# Mutating a nanobody against a Bacteroidota 3'-5' exonuclease

## Starting design

The starting design is a 120-residue nanobody modelled with all three CDR loops against a 3'-5' exonuclease from Bacteroidota, possibly one domain of the protein. All structures and binding outcomes here are computed rather than measured.

Target sequence: MNIVKEISKEEIKDLPLWKFEGQITLVEKDEDWDEVIPKLWRAEILGFDTEAKPVFRKGQYNPVSLIQLATDDEVFLIRNLLCGFPGDLIRIFEDPAIIKVGAAIHDDLKDLQKLRKFKPAGFEDIGVIARENGMLQSGAKNLTAIFLKKRISKAQQTSNWEKAELTEAQMDYAATDAYLGLKVYEVFEEIGWV

Starting nanobody: QVQLQESGGGLVQAGGSLRLSCAASGSTFDILVSGWYRQAPGKEREQVAGILIFGLTNYADSVKGRFTISRDNDTVYLQMNSLKPEDTAVYYCAAATSVRGLRRGTYDYWGQGTQVTVSS

In silico complex, binder last:
Amino acid sequence: MNIVKEISKEEIKDLPLWKFEGQITLVEKDEDWDEVIPKLWRAEILGFDTEAKPVFRKGQYNPVSLIQLATDDEVFLIRNLLCGFPGDLIRIFEDPAIIKVGAAIHDDLKDLQKLRKFKPAGFEDIGVIARENGMLQSGAKNLTAIFLKKRISKAQQTSNWEKAELTEAQMDYAATDAYLGLKVYEVFEEIGWV
Amino acid sequence: QVQLQESGGGLVQAGGSLRLSCAASGSTFDILVSGWYRQAPGKEREQVAGILIFGLTNYADSVKGRFTISRDNDTVYLQMNSLKPEDTAVYYCAAATSVRGLRRGTYDYWGQGTQVTVSS
């Protein structure tokens, strides 16, 4: 079976706009971890992404302020500056038996390691997998269009992720970004690329 | 919620052809894989064919070269050629929001089935 290696901007515009429509769980308090951690441990694969407040001045750095973890039916939006970055979550990130998969995650991992030291294991990048298997495009937008036949919005990409209350649009965007990595990875499993 | 409705079943002589249709309605947006299953009396349900949203297909060995799965938006088809009495079964349409359902047989939505009877 031949898989299309790339998709044009015009073809993407014709695809339906996609967002995650399942349960979004906002993790904002230390107490929330008691319910969340067991759900994460039960997953075989988690969609993964992070967000930070954009930097507009040279030499400035903003820490990771949102960690997204997606399961098939629920996405956890972890406001780590509010609820912490606990040892229980770090153990999940260090466990090679739980796959964490996202798009272009190299810098995301480096930024997470600035918060606390840990040895990541089980992290996968759909862009890397795609390139290794002959795709001509490897970005999240392109892979979602090719393999899921959906287009995604980038409207919230550079929004302020340190706001007191995230908007519905911010939550939809963040959840969708983590979820798409999970869904594309599942296709890669089915077609034998992983 | 997604509802699946099969049609096109019936009685046909061995060597003949039928085309099954599966119309999906409701919240169909997140469906990534569709398939056809069949169940003969006293037997377990078995996969016949599957199709991913981007067009990749697979087939049971017993139907390869005779059956063709296809899709057009919210409708999935099964073209059945060179039918044999052994193909007699209730045929079910299935759909899932996870492609892992194809390999594991764990589909989220099922139709009520349509009878196919192949006489010798």

Numbering is sequential along each chain, not an antibody scheme. In CDR1, binder F29 lies against target P16, W18 and K150, and binder L32 meets target L148. In CDR2, I53, F54 and L56 cover a largely hydrophobic target patch of M1, F147, L148, K149, V187 and I191. CDR3 follows the acidic target helix bearing E186, E189 and E190.

Each round mutates the template, the best design so far, and is compared with it.

## Round 1: I to W at position 53

This mutation gives a much poorer predicted binder. Binder I53 rests against target L148 and K149, whereas the tryptophan variant has no reliable pose. The indole may be too bulky here.

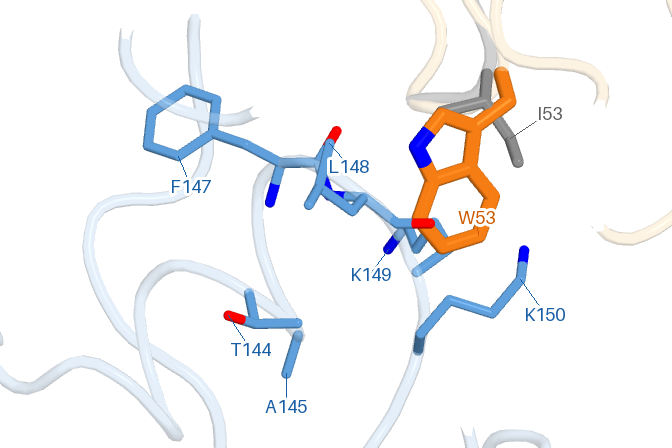
I to W at position 53, overlaid on the earlier pose near target L148 and K149, with the old side chain gray, the new one orange and target residues blue. In every panel, a dashed line is a polar contact in that particular model; the text follows the consensus of the predictions, so the two can differ.

## Round 2: I to T at position 53

Threonine is expected to hurt greatly. The nanobody can no longer be placed with confidence. Threonine keeps isoleucine's beta branch but is smaller and polar, probably a poor match for target L148.

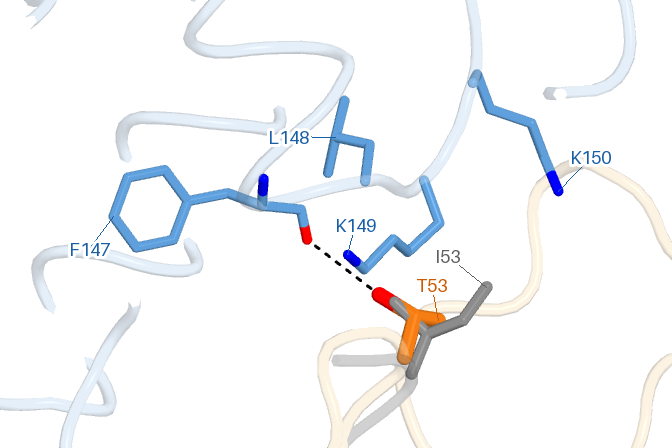
I to T at position 53, beside target L148 and K149.

## Round 3: L to S at position 56

The serine variant is expected to be a weaker binder. Binder L56 touches target M1 and I191, and serine keeps only M1. New contacts from binder F54 to target I3 and binder V99 to target E190 apparently cannot offset the lost hydrophobic packing.

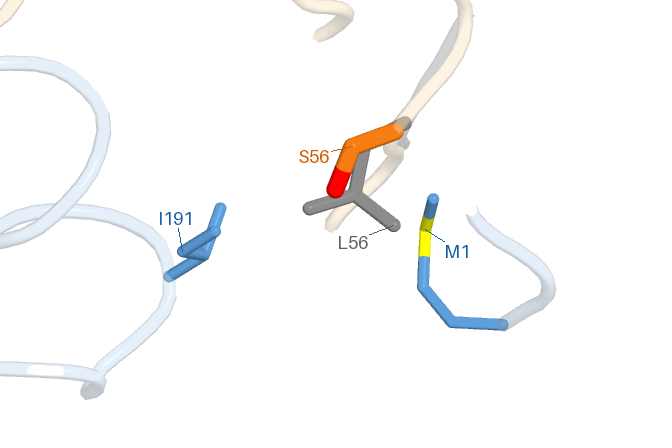
L to S at position 56, with target M1 and I191.

## Round 4: I to L at position 53

Leucine makes a far poorer predicted binder. No dependable pose emerges. Since leucine matches isoleucine in size and hydrophobicity, the fit against target L148 and K149 seems to depend on branching too.

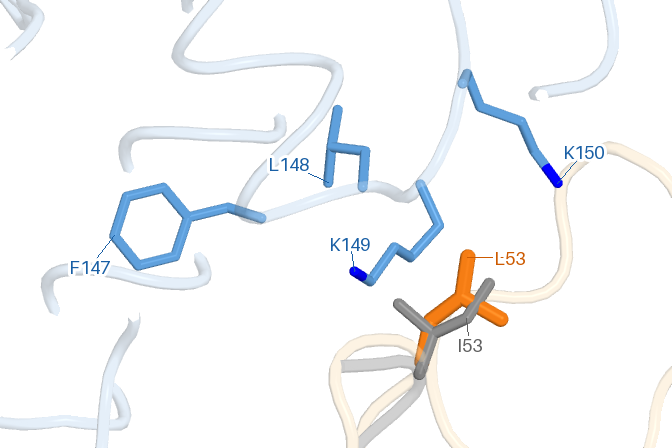
I to L at position 53, near target L148 and K149.

## Round 5: F to T at position 29, I to Y at position 53

Together these mutations are expected to hurt badly. They remove the binder ring lying against target P16, W18 and K150 and put a bulky one in place of binder I53. The resulting pose is uncertain. Earlier rounds cast suspicion on position 53, but neither mutation is isolated.

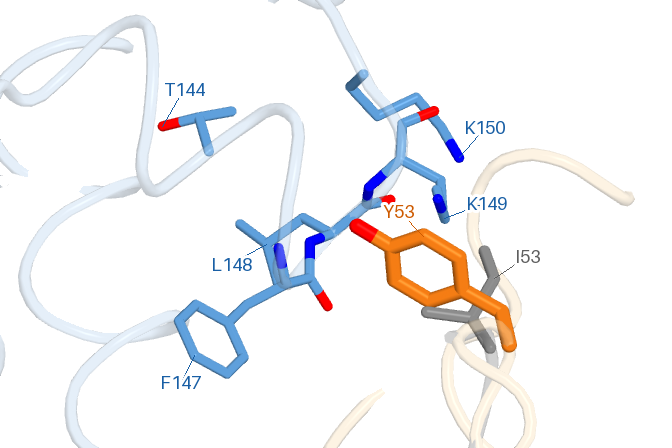
I to Y at position 53, overlaid on the earlier pose near target L148 and K149.

## Round 6: R to L at position 100, R to G at position 103

This CDR3 pair yields a much poorer predicted binder. In the template, R100 forms salt bridges with target E44 and E189, while binder R103 only grazes target E189 and E190. The variant has no trustworthy pose. Lost charge pairing or a floppier loop could be responsible.

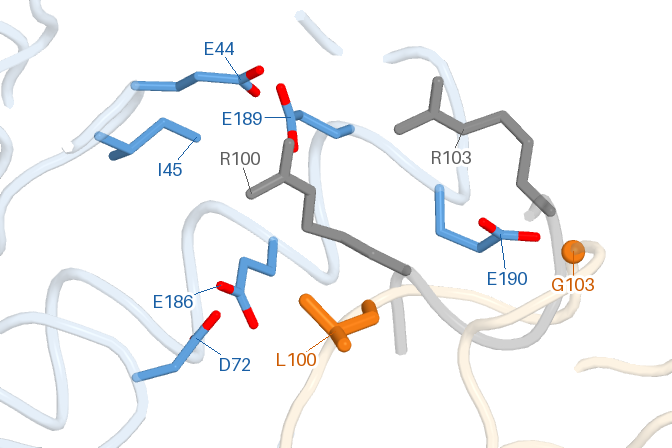
R to L at position 100 and R to G at position 103, overlaid on the earlier pose near target E44, E189 and E190.

## Round 7: R to S at position 103

Serine is expected to help. Where arginine made only glancing contact, binder S103 hydrogen-bonds to target E190 through both backbone and side chain. A short hydroxyl donor may be easier to position on this carboxylate than a long, flexible arginine. Binder F54 also gains target I3. The template now carries S103.

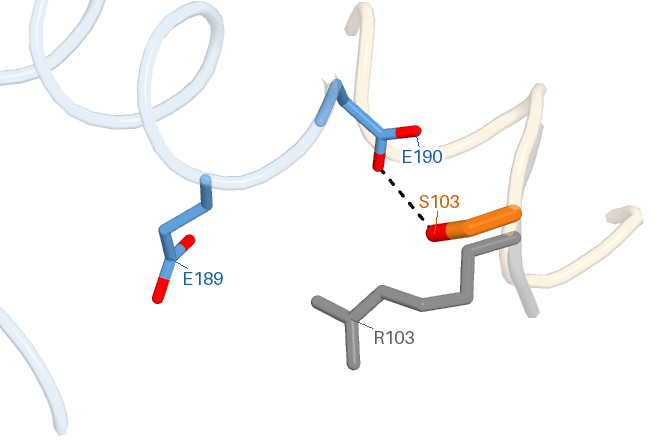
R to S at position 103, with target E189 and E190.

## Round 8: F to Y at position 29, L to W at position 32

The double mutant is a better predicted binder. Binder Y29 trades phenylalanine's contacts for packing against target F20 and E21, a backbone hydrogen bond with W18 and a hydrogen bond to the G22 backbone. Binder W32 keeps leucine's contact with target L148, adds W18, K150, Y179 and K183, and hydrogen-bonds to Y179.

Elsewhere, binder F54 gains target M1 and I191, while binder L56 loses target I191. Aromatics that also donate hydrogen bonds plausibly suit the mixed surface facing CDR1, though this round cannot divide the credit. Both mutations join the template.

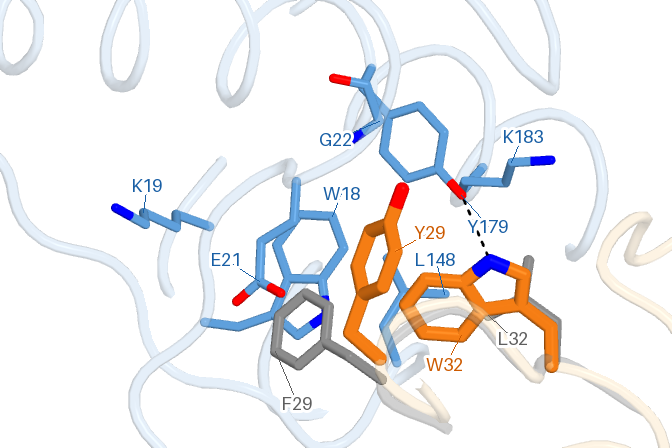
F to Y at position 29 and L to W at position 32, with the old binder overlaid on the new pose near target W18, G22, L148 and Y179.

## Round 9: L to V at position 56

Valine gives a poorer predicted binder. Binder L56 now reaches target M1 and E190, but valine touches only M1. As with serine, shorter reach is a likely cause.

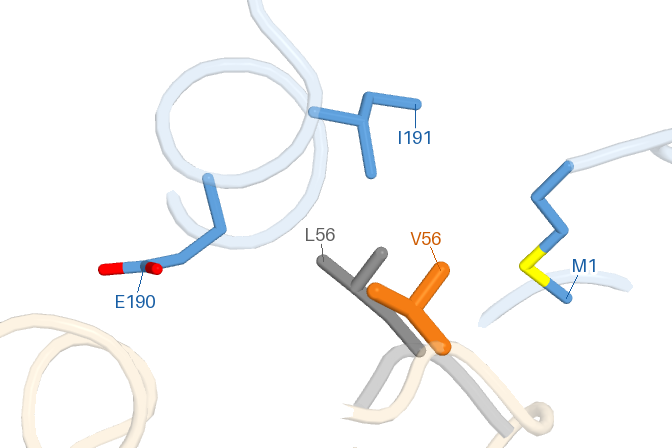
L to V at position 56, beside target M1, E190 and I191.

## Round 10: I to V at position 53, V to L at position 99

This combination is expected to be a much weaker binder. Binder V53 scarcely reaches target L148 and K149, although binder L99 adds target K183 and a backbone hydrogen bond to E186. Binder Y29 also loses its bond to target W18. Looser packing at position 53 would fit earlier rounds, but position 99 may contribute.

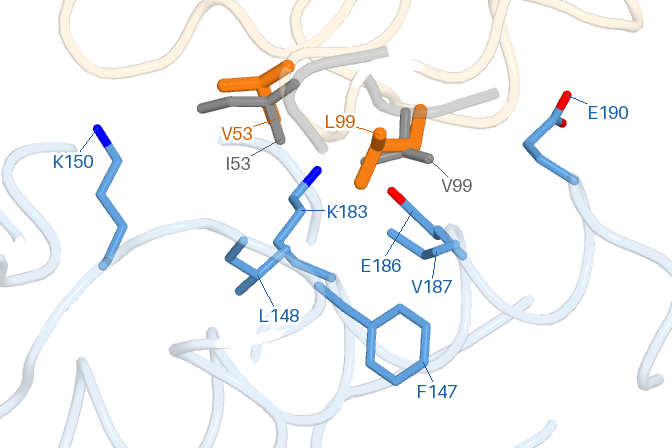
I to V at position 53 and V to L at position 99, with target L148, K183, E186 and V187.

## Round 11: L to G at position 56

A far poorer predicted binder results. Glycine loses target E190 and only brushes M1, and binder Y29 shifts away from target F20 and G22. Removing the side chain probably costs packing and may loosen CDR2.

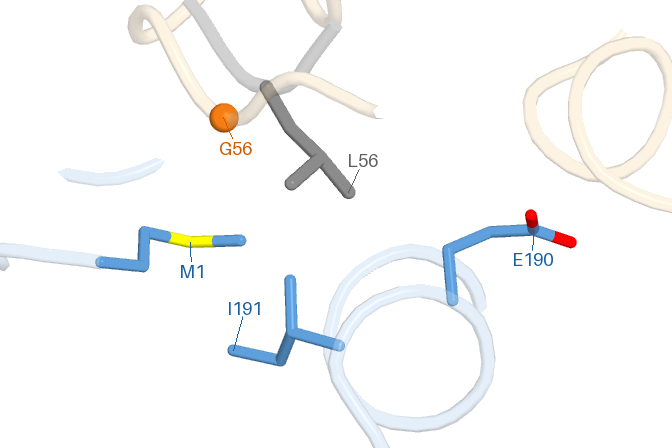
L to G at position 56, near target M1, E190 and I191.

## Round 12: R to H at position 100

With histidine, the design is expected to be a stronger binder. Arginine's salt bridges to target E44 and E189 give way to hydrogen bonds with E189 and E190 and packing against E189. Binder Y29 also gains target Y179. Compact hydrogen bonding may suit this helix better than a long, charged side chain. H100 is carried forward.

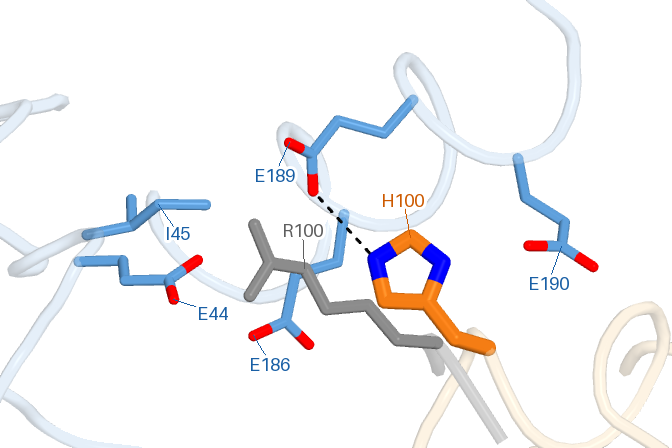
R to H at position 100, with target E44, E189 and E190.

## Round 13: Y to N at position 29

Asparagine is expected to hurt. Binder N29 contacts target W18 and K150, giving up tyrosine's contacts with F20, E21, G22 and Y179. Binder W32 also stops packing against target Y179. A small amide seemingly cannot span the surface that the ring covers.

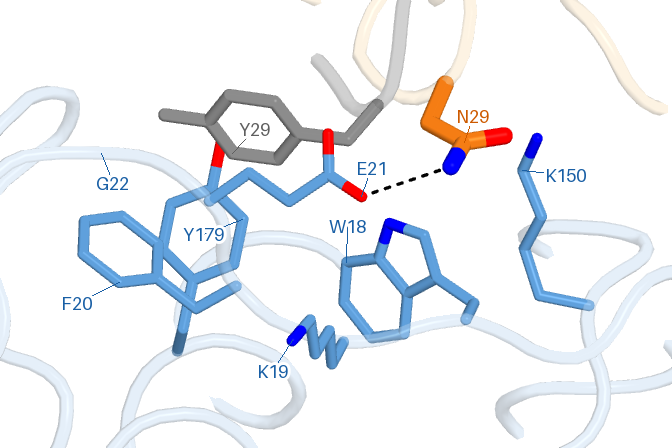
Y to N at position 29, among target W18, F20, E21, G22, K150 and Y179.

## Round 14: L to R at position 102

The arginine variant is a much poorer predicted binder. Binder L102 hardly meets target E190, while arginine lies against it and forms a salt bridge, so the local contacts do not explain the result. The cost may lie in CDR1, where binder Y29 and W32 both lose packing against target Y179.

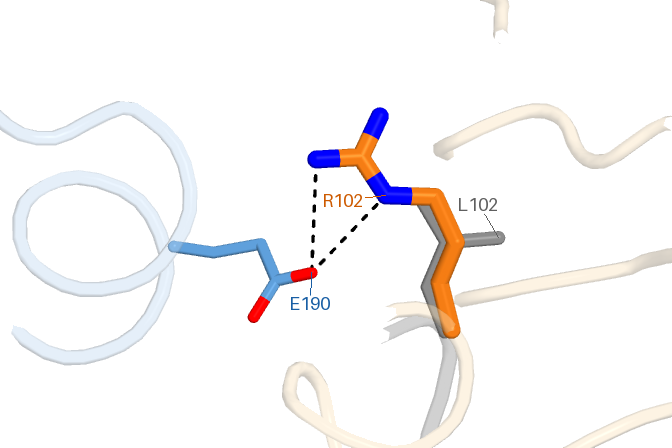
L to R at position 102, beside target E190.

## Round 15: W to V at position 32

This mutation is expected to hurt severely. Binder W32 spans target W18, L148, K150, Y179 and K183, whereas valine holds no consistent contact. Binder Y29 also slips off target F20 and E21, suggesting that the indole both anchors CDR1 and positions its neighbour.

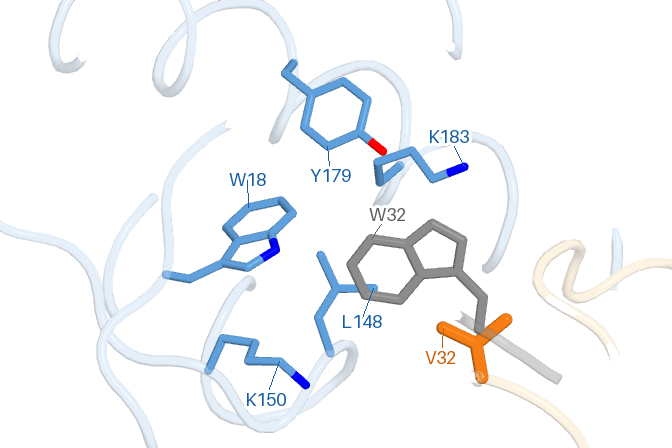
W to V at position 32, with target W18, L148, K150, Y179 and K183.

## Round 16: F to W at position 54

Tryptophan is expected to make a far weaker binder. It keeps phenylalanine's contacts with target M1, F147, V187 and I191 and adds E190, but loses I3 and K149. Binder W32 also loses target K150. The larger ring probably sits less snugly in this patch.

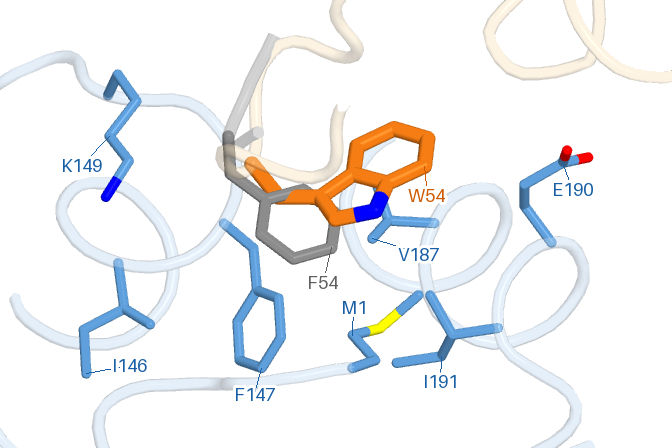
F to W at position 54, among target M1, F147, K149, V187, E190 and I191.

## Round 17: V to T at position 99

Threonine produces a much poorer predicted binder. Both side chains rest against target E186 and V187, so the contacts offer no explanation. Partly burying a hydroxyl in place of a methyl group may carry a desolvation cost.

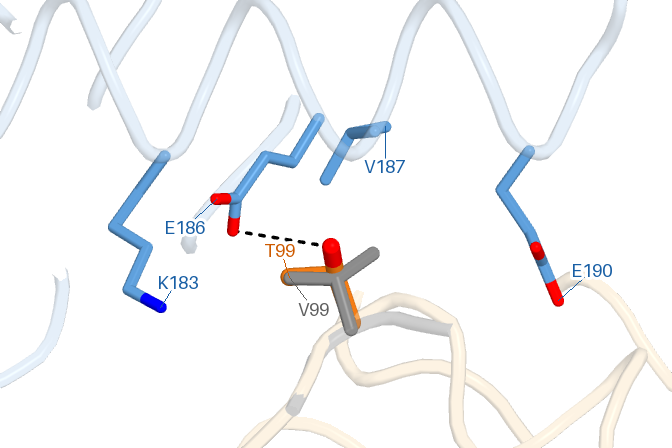
V to T at position 99, near target E186 and V187.

## Final design

The best design is the template from round 12, a far better predicted binder than the start, with a confidently modelled interface. It carries F to Y at position 29, L to W at position 32, R to H at position 100 and R to S at position 103.

Final nanobody: QVQLQESGGGLVQAGGSLRLSCAASGSTYDIWVSGWYRQAPGKEREQVAGILIFGLTNYADSVKGRFTISRDNDTVYLQMNSLKPEDTAVYYCAAATSVHGLSRGTYDYWGQGTQVTVSS

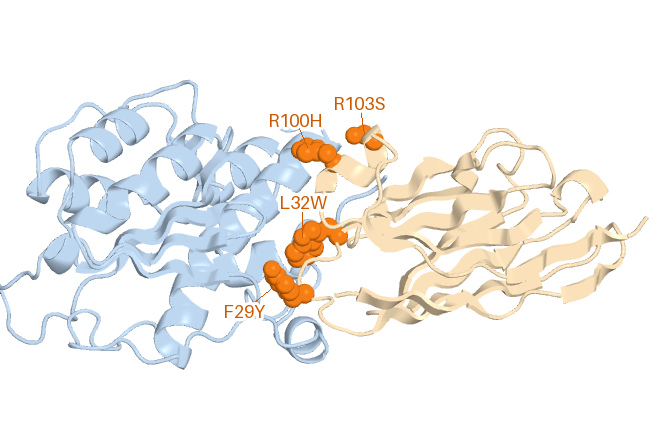
The final complex, with the target pale blue, the binder pale orange and side chains that differ from the start as orange spheres.

## What this target wants

In CDR1, the predictions favor hydrogen-bonding aromatics: binder Y29 along the target loop from W18 to G22, and binder W32 between target W18, L148 and Y179. In CDR2, they favor closely fitted hydrophobic side chains: binder I53 against target L148 and K149, binder F54 in the patch around target F147 and V187, and binder L56 reaching target M1. In CDR3, they favor nonpolar V99 against target E186 and V187, with the binder's compact polar H100 and S103 bonding to the target's E189 and E190 pair.

The predictions argue against reshaping binder position 53, shrinking 29, 32 or 56, enlarging 54 or making 99 polar. They also discourage adding arginine merely because the target helix is acidic, since other residues fare better at binder positions 100, 102 and 103.